Researcher: A tyrosine sits among phenylalanines and charged side chains on a helical face of our target, the ubiquinol-cytochrome C chaperone from Alphaproteobacteria.

The target sequence is: MFSRLFRKDRRKQIARRLYDSLVRAARSPEFYGPKAVEDSVDGRFDMIVLHAVLLMRRLREGEEAGRDLAQLVFDVMFDDMDAALREMATGDLSVGKKIKIMGEAFYGRAKAYETPLSEGDRSALAQAIERNLFEESPLSAEVCDRLAAYALDSAERLRDQPIESLLAGEAPRYARL

The starting design, a 63-residue minibinder, is: MDFKEAKEVLDDDASSEEVKYIFKAAFRYFLYNIEDNSKESKKELKKILKEEKKEYKKIYLGR

In silico complex, binder last:
């Protein structure tokens, strides 16, 4: 009974560390620029979501402990979104509407990426990325293809990373562009 | 499965805290059922989320 409370606090700390690590990976300058992802709030959100989907897919494979950690990382991500919006927004109702929009975007991307990732289908993943990033100003096919290759490589590196490493809070092993 | 069930449970004027609570409650179900679009799965998720909304109001709004 008593150790369960201490284990929950430790897992929250681990989830925070994993989230901070994925955000650092998503903010790599190499992703952004005139012929890459736009360095904007939306572009940064899209890259965070991509990295979160990859990590949560791996954690999902780690039985109860991995699934619990995936839940905690998700919780941290949404709390971070709320905090960021409150720095920008003036009212709670406005933040609530924006969080609903961002949540819808997250679930839509997680759904769109799942089958291409599971099948290792680079072309399908590139198309999913293109449809879900900048619908009104789509990225070039070349950028989407590079992101798809990066995501598939990252998925394999995460698969090779021992689950116990992630459960201990070691940085997720994302690929390099 | 899609996000519709979680959105349908939430009122238009729900606070960000209630929105986060419902989305967090939905996440485990969503990840394990991400490709399941059956009516049974959607009804089960919606039932779960309605109970979580009731619990949210009881715990955090004193109702």
């Amino acid at each position: 009974m008593f150790s369960r409370l201490f284990r929950k606090d430790r897992r929250k700390q681990i989830a925070r560390r994993l989230y901070d690590s994925l955000v650092r990976a998503a903010r790599s300058p190499e992703f952004y620029g005139p012929k890459a992802v736009e360095d904007s709030v939306d572009g940064r959100f899209d890259m965070i979501v991509l990295h979160a989907v990859l990590l949560m897919r791996r954690l999902r494979e780690g039985e109860e402990a991995g699934r619990d950690l995936a839940q905690l990382v998700f919780d941290v991500m949404f709390d971070d979104m709320d905090a960021a919006l409150r720095e920008m927004a003036t009212g709670d109702l406005s933040v609530g509407k924006k969080i609903k929009i961002m949540g819808e975007a997250f679930y839509g991307r997680a759904k769109a990426y799942e089958t291409p990732l599971s099948e290792g289908d680079r072309s399908a993943l590139a198309q999913a990325i293109e449809r879900n990033l900048f619908e009104e100003s789509p990225l070039s096919a070349e950028v989407c293809d590079r992101l798809a290759a990066y995501a598939l490589d990252s998925a394999e590196r995460l698969r090779d990373q021992p689950i116990e490493s992630l459960l201990a809070g070691e940085a997720p092993r994302y690929a390099r562009l | 499965m899609d996000f519709k069930e979680a959105k349908e449970v939430l009122d238009d004027d729900a606070s960000s805290e209630e929105v986060k609570y419902i989305f967090k409650a939905a996440f485990r179900y969503f990840l394990y059922n991400i490709e399941d679009n059956s009516k049974e799965s959607k009804k089960e998720l919606k039932k779960i989320l309605k109970e979580e909304k009731k619990e949210y109001k009881k715990i955090y709004l004193g109702r």

How do they meet?

Modeller: All structures and binding effects here are computed, not measured. That tyrosine is the target's Tyr107. The binder's second helix lies across it and the target's Phe74 and Phe78, while its first helix and the following loop reach the target's Glu104 and Lys100. Each candidate is compared with the parent, the best design so far.

Researcher: Should Phe30Leu/Asn37Ala be considered a gain-of-binding candidate?

Modeller: No, it is predicted to lose binding. In the parent, Phe30 on the second helix rests against the target's Tyr107 and Ala110, and loop residue Asn37 grazes its Lys111. The candidate cannot be placed reliably, so lost aromatic packing is only a possible cause.

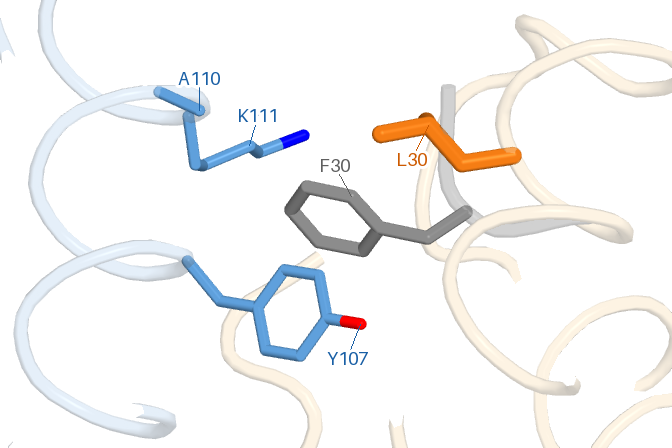
Phe30Leu, with the old side chain gray, the new one orange, and the target's Tyr107, Ala110 and Lys111 blue. The close-ups each come from a single predicted structure, whose polar contacts are dashed; the text follows the consensus of the predictions, so the two can differ.

Researcher: Is Lys7Gln worth synthesizing for tighter binding?

Modeller: Probably not; predicted binding looks unchanged. Lys7, on the binder's first helix, forms a salt bridge with the target's Glu104. Glutamine gives that up and leans on the target's Lys100, suggesting the bridge is replaceable.

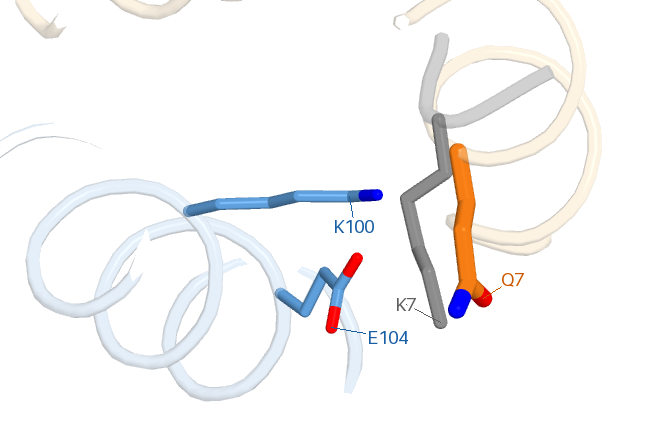
Lys7Gln beside the target's Lys100 and Glu104.

Researcher: How would you classify the effect of Lys20Leu/Phe27Pro on affinity?

Modeller: Affinity-reducing, by prediction. On the parent's second helix, Lys20 pairs with the target's Asp79 and Asp82, while Phe27 nestles among its Met56, Gln71, Phe74, Phe106 and Tyr107. No trustworthy arrangement emerges for the candidate. Proline removes the aromatic ring and may distort the helix, though neither mutation is tested alone.

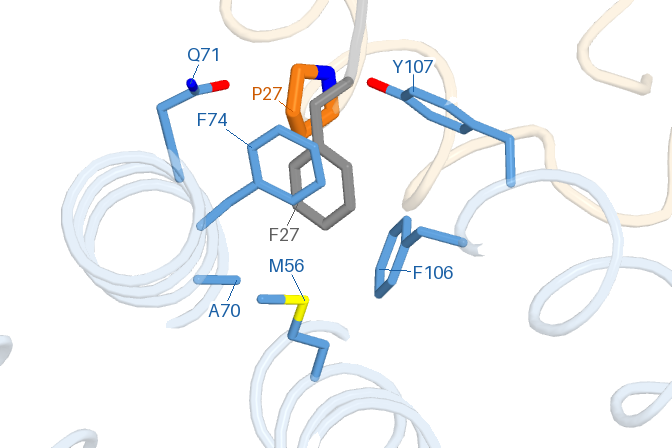
Phe27Pro among the target's Met56, Phe74, Phe106 and Tyr107.

Researcher: Does Lys20Ile reduce affinity?

Modeller: No, it raises predicted affinity and becomes the parent. Isoleucine gives up the lysine's salt bridges, keeps contact with the target's Phe78 and Asp82, and reaches its Ile99, as the binder's Phe23 now does too. Despite the nearby acids, this spot seems to suit a branched hydrocarbon.

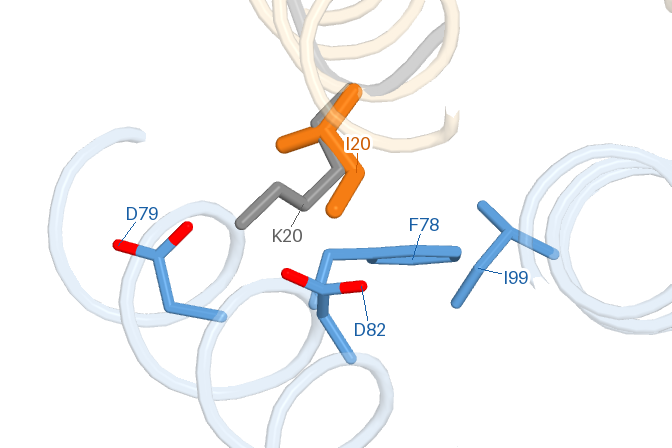
Lys20Ile with the target's Phe78, Asp79, Asp82 and Ile99.

Researcher: Assess whether Lys7Phe/Lys24Arg damages binding.

Modeller: It doesn't; modelled binding improves greatly, and both mutations carry forward. Phe7 replaces the salt bridge to the target's Glu104 with packing against that residue and Tyr107. On the binder's second helix, Arg24 keeps the lysine's contacts with the target's Gln71, Phe74 and Asp75, but moves its salt bridge from Asp79 to Asp75. This pair alone cannot say which mutation matters.

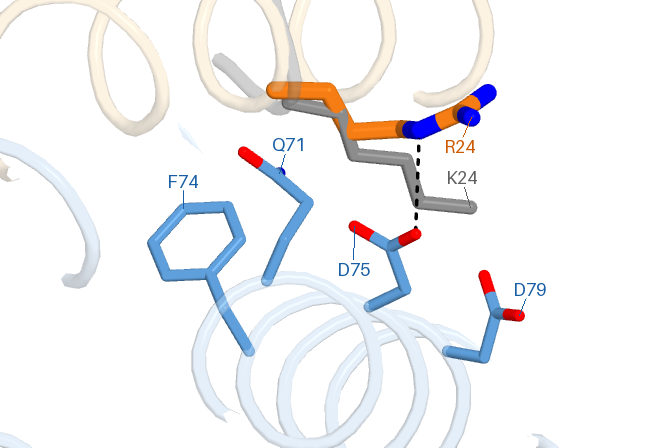
Lys24Arg near the target's Gln71, Phe74, Asp75 and Asp79.

Researcher: Is the reversal, Arg24Lys, better, worse or the same as the parent?

Modeller: About the same in the predictions, so Arg24 stays. The salt bridge simply returns to the target's Asp79. That points to Lys7Phe as the source of the preceding gain, plausibly because its ring covers more of the target's Tyr107.

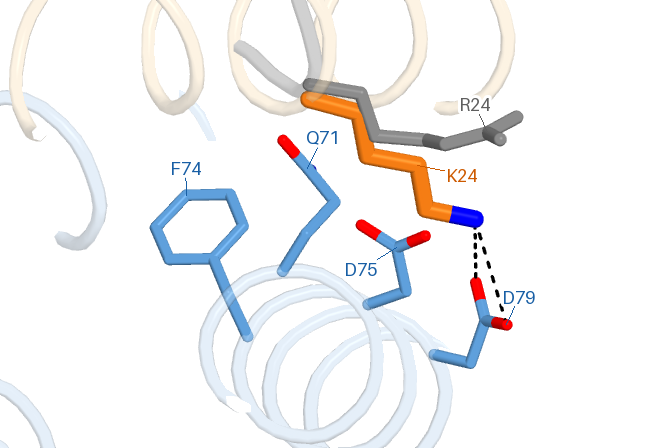
Arg24Lys near the target's Gln71, Phe74, Asp75 and Asp79.

Researcher: Does Ser16Val/Phe27Leu count as a gain of binding?

Modeller: No, the predicted loss is large. Ser16, early in the binder's second helix, hydrogen-bonds to the target's Asp82 and Arg86, which valine's side chain cannot do. Leu27 still meets the target's Gln71, Phe74 and Tyr107, but falls short of Met56, Ala70 and Phe106. Lost hydrogen bonds and an underfilled pocket could both contribute.

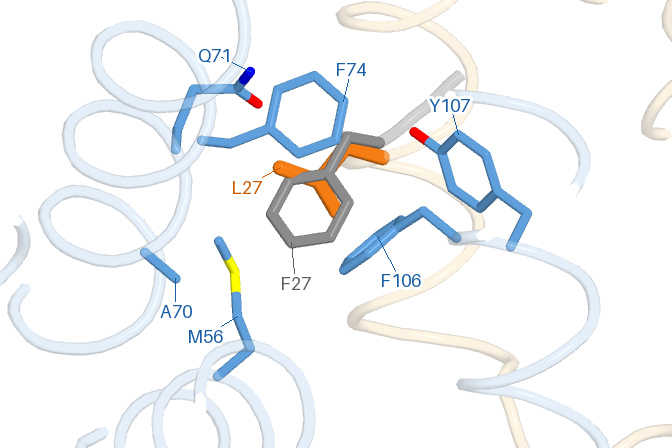
Phe27Leu among the target's Met56, Ala70, Phe74, Phe106 and Tyr107.

Researcher: Would Phe30Tyr/Ile34Pro be worth making for a tighter grip?

Modeller: Probably not; computed binding is about level. Tyr30 exchanges packing on the target's Tyr107 and Ala110 for a hydrogen bond to its Arg60. In the loop after the binder's second helix, Pro34 keeps isoleucine's contact with the target's Arg60 but loses Glu114 and Lys111. The new bond may offset those losses.

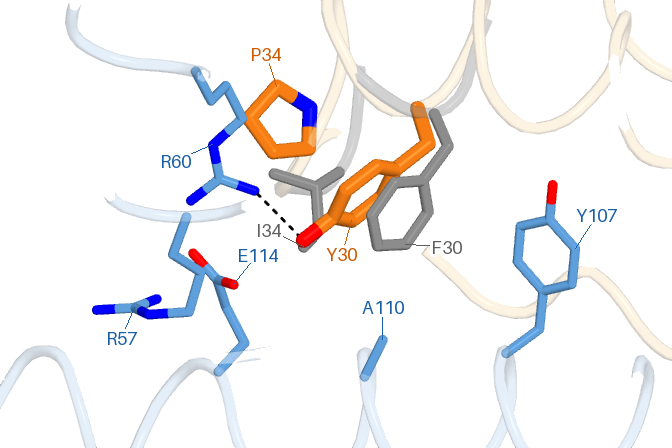
Phe30Tyr/Ile34Pro with the target's Arg60, Tyr107, Ala110 and Glu114.

Researcher: Classify Phe27Tyr as affinity-enhancing, affinity-reducing or neutral.

Modeller: Neutral, as modelled. Tyrosine reaches the same target residues as phenylalanine, including Met56, Ala70 and Phe106. The ring apparently does the work, and the hydroxyl is merely tolerated. The parent keeps Phe27.

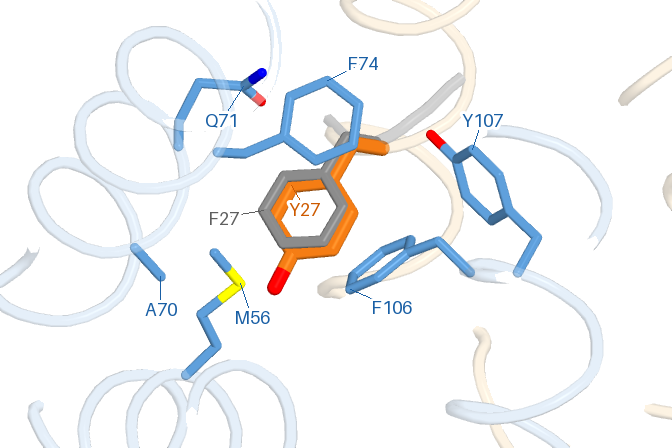
Phe27Tyr among the target's Met56, Ala70, Phe74, Phe106 and Tyr107.

Researcher: Does Ala14Phe/Ser16Tyr lower affinity?

Modeller: Yes, predicted affinity falls sharply. The parent's loop residue Ala14 only brushes the target's Gly96, while its Ser16 bonds to the target's Asp82 and Arg86. Large rings may not fit where these small residues sit, but without a dependable structure for the candidate, that remains a guess.

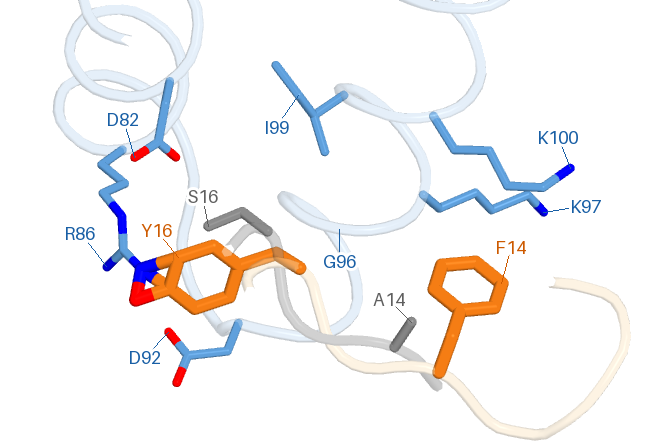
Ala14Phe/Ser16Tyr near the target's Asp82, Arg86, Gly96 and Lys100.

Researcher: Does Leu10Pro/Phe30Tyr harm binding?

Modeller: It does; predicted binding suffers badly. The binder's loop residue Leu10 lies against the target's Lys100, whereas proline makes a backbone hydrogen bond there. Tyr30 again bonds to the target's Arg60. Elsewhere, the binder's Phe7, Ser16 and Ile20 lose the target's Tyr107, Val95 and Ile99, respectively. Since Tyr30 is tolerated alongside Pro34, I suspect Pro10 reshapes its loop and unsettles the packing.

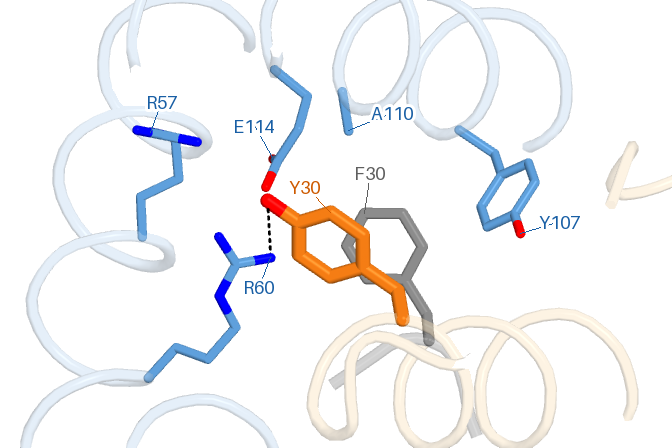
Phe30Tyr with the target's Arg60, Tyr107 and Ala110.

Researcher: How does Phe27Tyr/Arg28Thr compare with the parent?

Modeller: It is predicted to bind worse. Tyr27 keeps the pocket contacts and is neutral alone, which implicates Arg28Thr on the second helix. In the parent, Arg28 forms salt bridges with the target's Glu64 and Asp68. Short, uncharged threonine loses them, and its added hydrogen bond to the target's Gln71 seems a poor substitute.

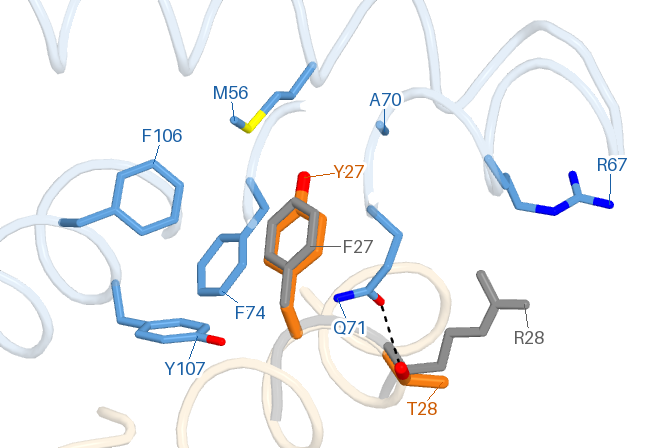
Phe27Tyr/Arg28Thr with the target's Arg67, Gln71, Phe74 and Tyr107.

Researcher: Should I consider Phe3Tyr/Phe23Leu a gain-of-binding candidate?

Modeller: Yes, it gains predicted binding and becomes the parent. On the first helix, Tyr3 touches the target's Tyr107 just as phenylalanine does. On the second, Leu23 keeps the target's Phe74, Phe78 and Gly103 but stops packing against Ile99, Lys100 and Tyr107. The binder's Lys4 newly meets the target's Glu104. These contacts don't readily explain the gain, and neither mutation can be singled out.

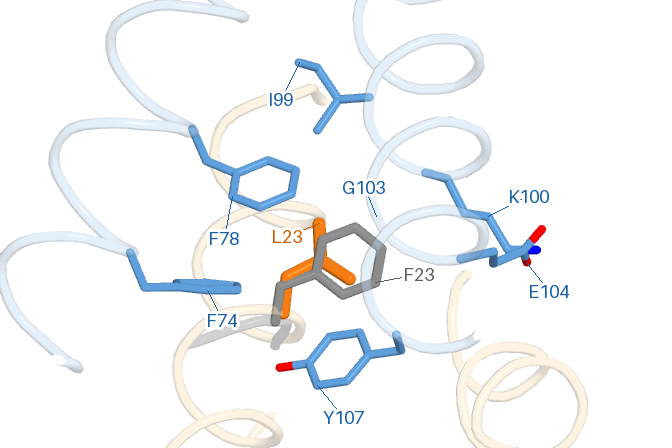
Phe23Leu among the target's Phe74, Phe78, Ile99, Gly103 and Tyr107.

Researcher: If I want tighter binding, is Arg24Ser worth synthesizing?

Modeller: Probably not; expected binding is much the same. Serine loses the packing on the target's Phe74 and the salt bridge to its Asp75, but hydrogen-bonds to Gln71 and Asp75. With lysine also tolerated, this position seems to accept quite different polar residues.

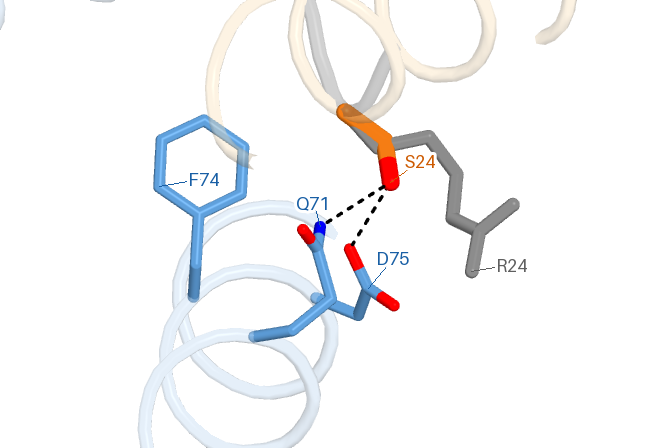
Arg24Ser beside the target's Gln71, Phe74 and Asp75.

Researcher: Which affinity class does Ile34His/Asn37Asp fall into?

Modeller: Neutral, by prediction. His34 preserves packing against the target's Arg60 and Glu114, trading a backbone hydrogen bond with Lys111 for a bond to Arg60. Asp37 turns asparagine's hydrogen bond with the target's Lys111 into a salt bridge. These look like even exchanges, and the parent stays.

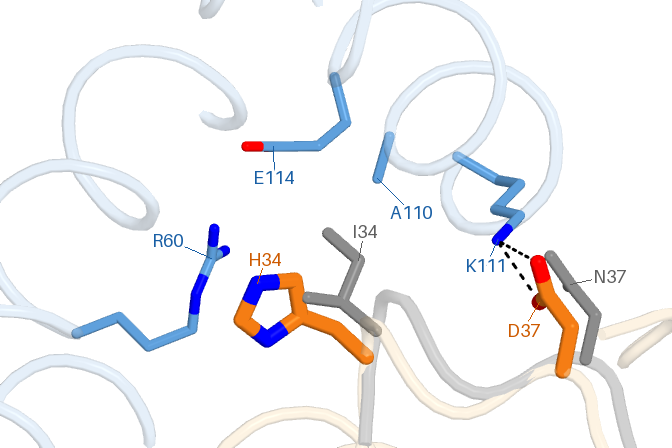
Ile34His/Asn37Asp with the target's Arg60, Lys111 and Glu114.

Researcher: Does Ile34Arg reduce affinity?

Modeller: Yes, it reduces computed affinity. Isoleucine's packing against the target's Arg60 and Glu114 disappears, along with its backbone bond to Lys111. The new arginine sits close to the target's Arg60, so repulsion between positive charges probably adds to the cost.

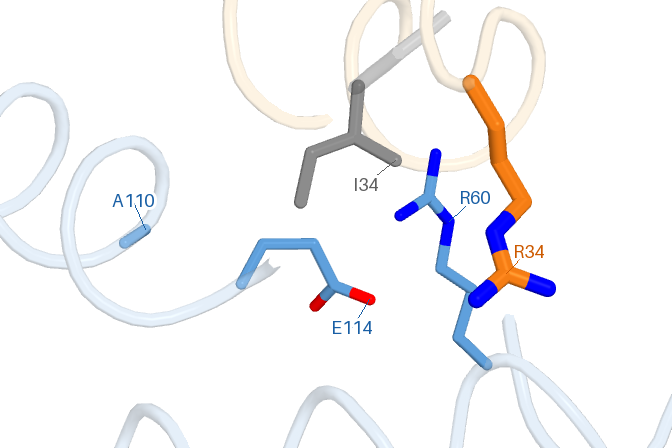
Ile34Arg near the target's Arg60, Ala110 and Glu114.

Researcher: Assess whether Leu31Ala/Ile34His damages binding.

Modeller: It does; modelled binding suffers greatly. Leu31, late in the binder's second helix, lies against the target's Arg60, Arg67 and Ala70, while alanine scarcely reaches the arginines. His34 now finds no lasting contact, and the binder's Phe30 loses the target's Ala110. Since histidine is tolerated alongside Asp37, shortening residue 31 is the likelier cause, though the mutations may interact.

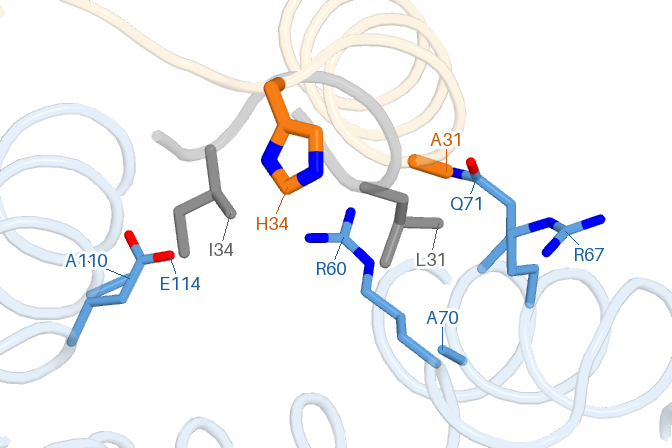
Leu31Ala/Ile34His with the target's Arg60, Arg67, Ala70 and Glu114.

Researcher: Is Leu31Gln/Tyr32Asn better, worse or the same?

Modeller: About the same, as predicted. Gln31 still lies along the target's Arg60 and Arg67 and hydrogen-bonds to the latter's backbone, suggesting that reach matters more here than hydrophobicity. Its neighbour Asn32 loses tyrosine's hydrogen bond to the target's Glu64 and most of its contact with Arg67. Neither mutation is kept.

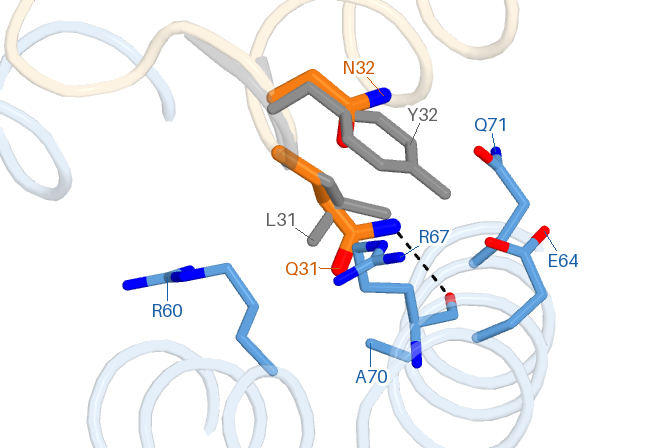
Leu31Gln/Tyr32Asn near the target's Arg60, Glu64, Arg67 and Ala70.

Researcher: Which design comes out best overall?

Modeller: The one carrying Phe3Tyr/Lys7Phe/Lys20Ile/Phe23Leu/Lys24Arg. It is predicted to bind far better than the starting design, with a confidently modelled interface.

Its sequence is: MDYKEAFEVLDDDASSEEVIYILRAAFRYFLYNIEDNSKESKKELKKILKEEKKEYKKIYLGR

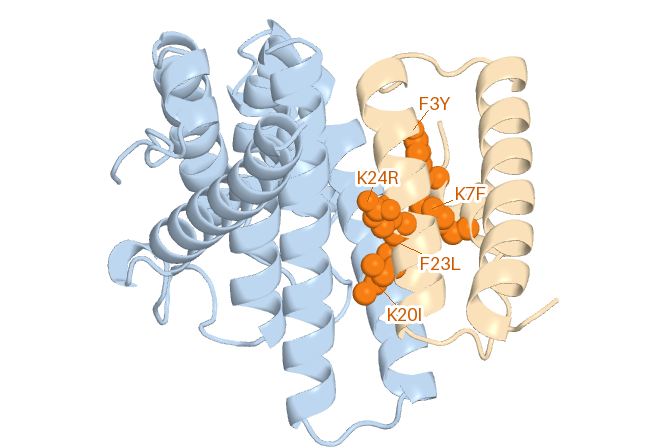
The whole final complex, with the target pale blue, the binder pale orange, and side chains that differ from the start as orange spheres.

Researcher: So what does this target want from a binder?

Modeller: The predictions favor a hydrophobic stripe along the binder's second helix: isoleucine at 20 against the target's Phe78 and Ile99, and phenylalanine or tyrosine at 27 reaching its Met56 and Phe106. They also favor phenylalanine at binder position 7 against the target's Tyr107, and leucine at binder position 23 together with tyrosine at 3.

Around that core, they favor keeping the binder's small, hydrogen-bonding Ser16, its Arg28 facing the target's acids, its Leu10, and a side chain as long as leucine or glutamine at 31, though that evidence comes from paired mutations. Binder position 24 accepts arginine, lysine or serine, and 30 seems safest left aromatic. The predictions argue against arginine at 34 and, less certainly, against proline at 10 or 27, bulky rings at 14 and 16, and smaller side chains at 27 or 31.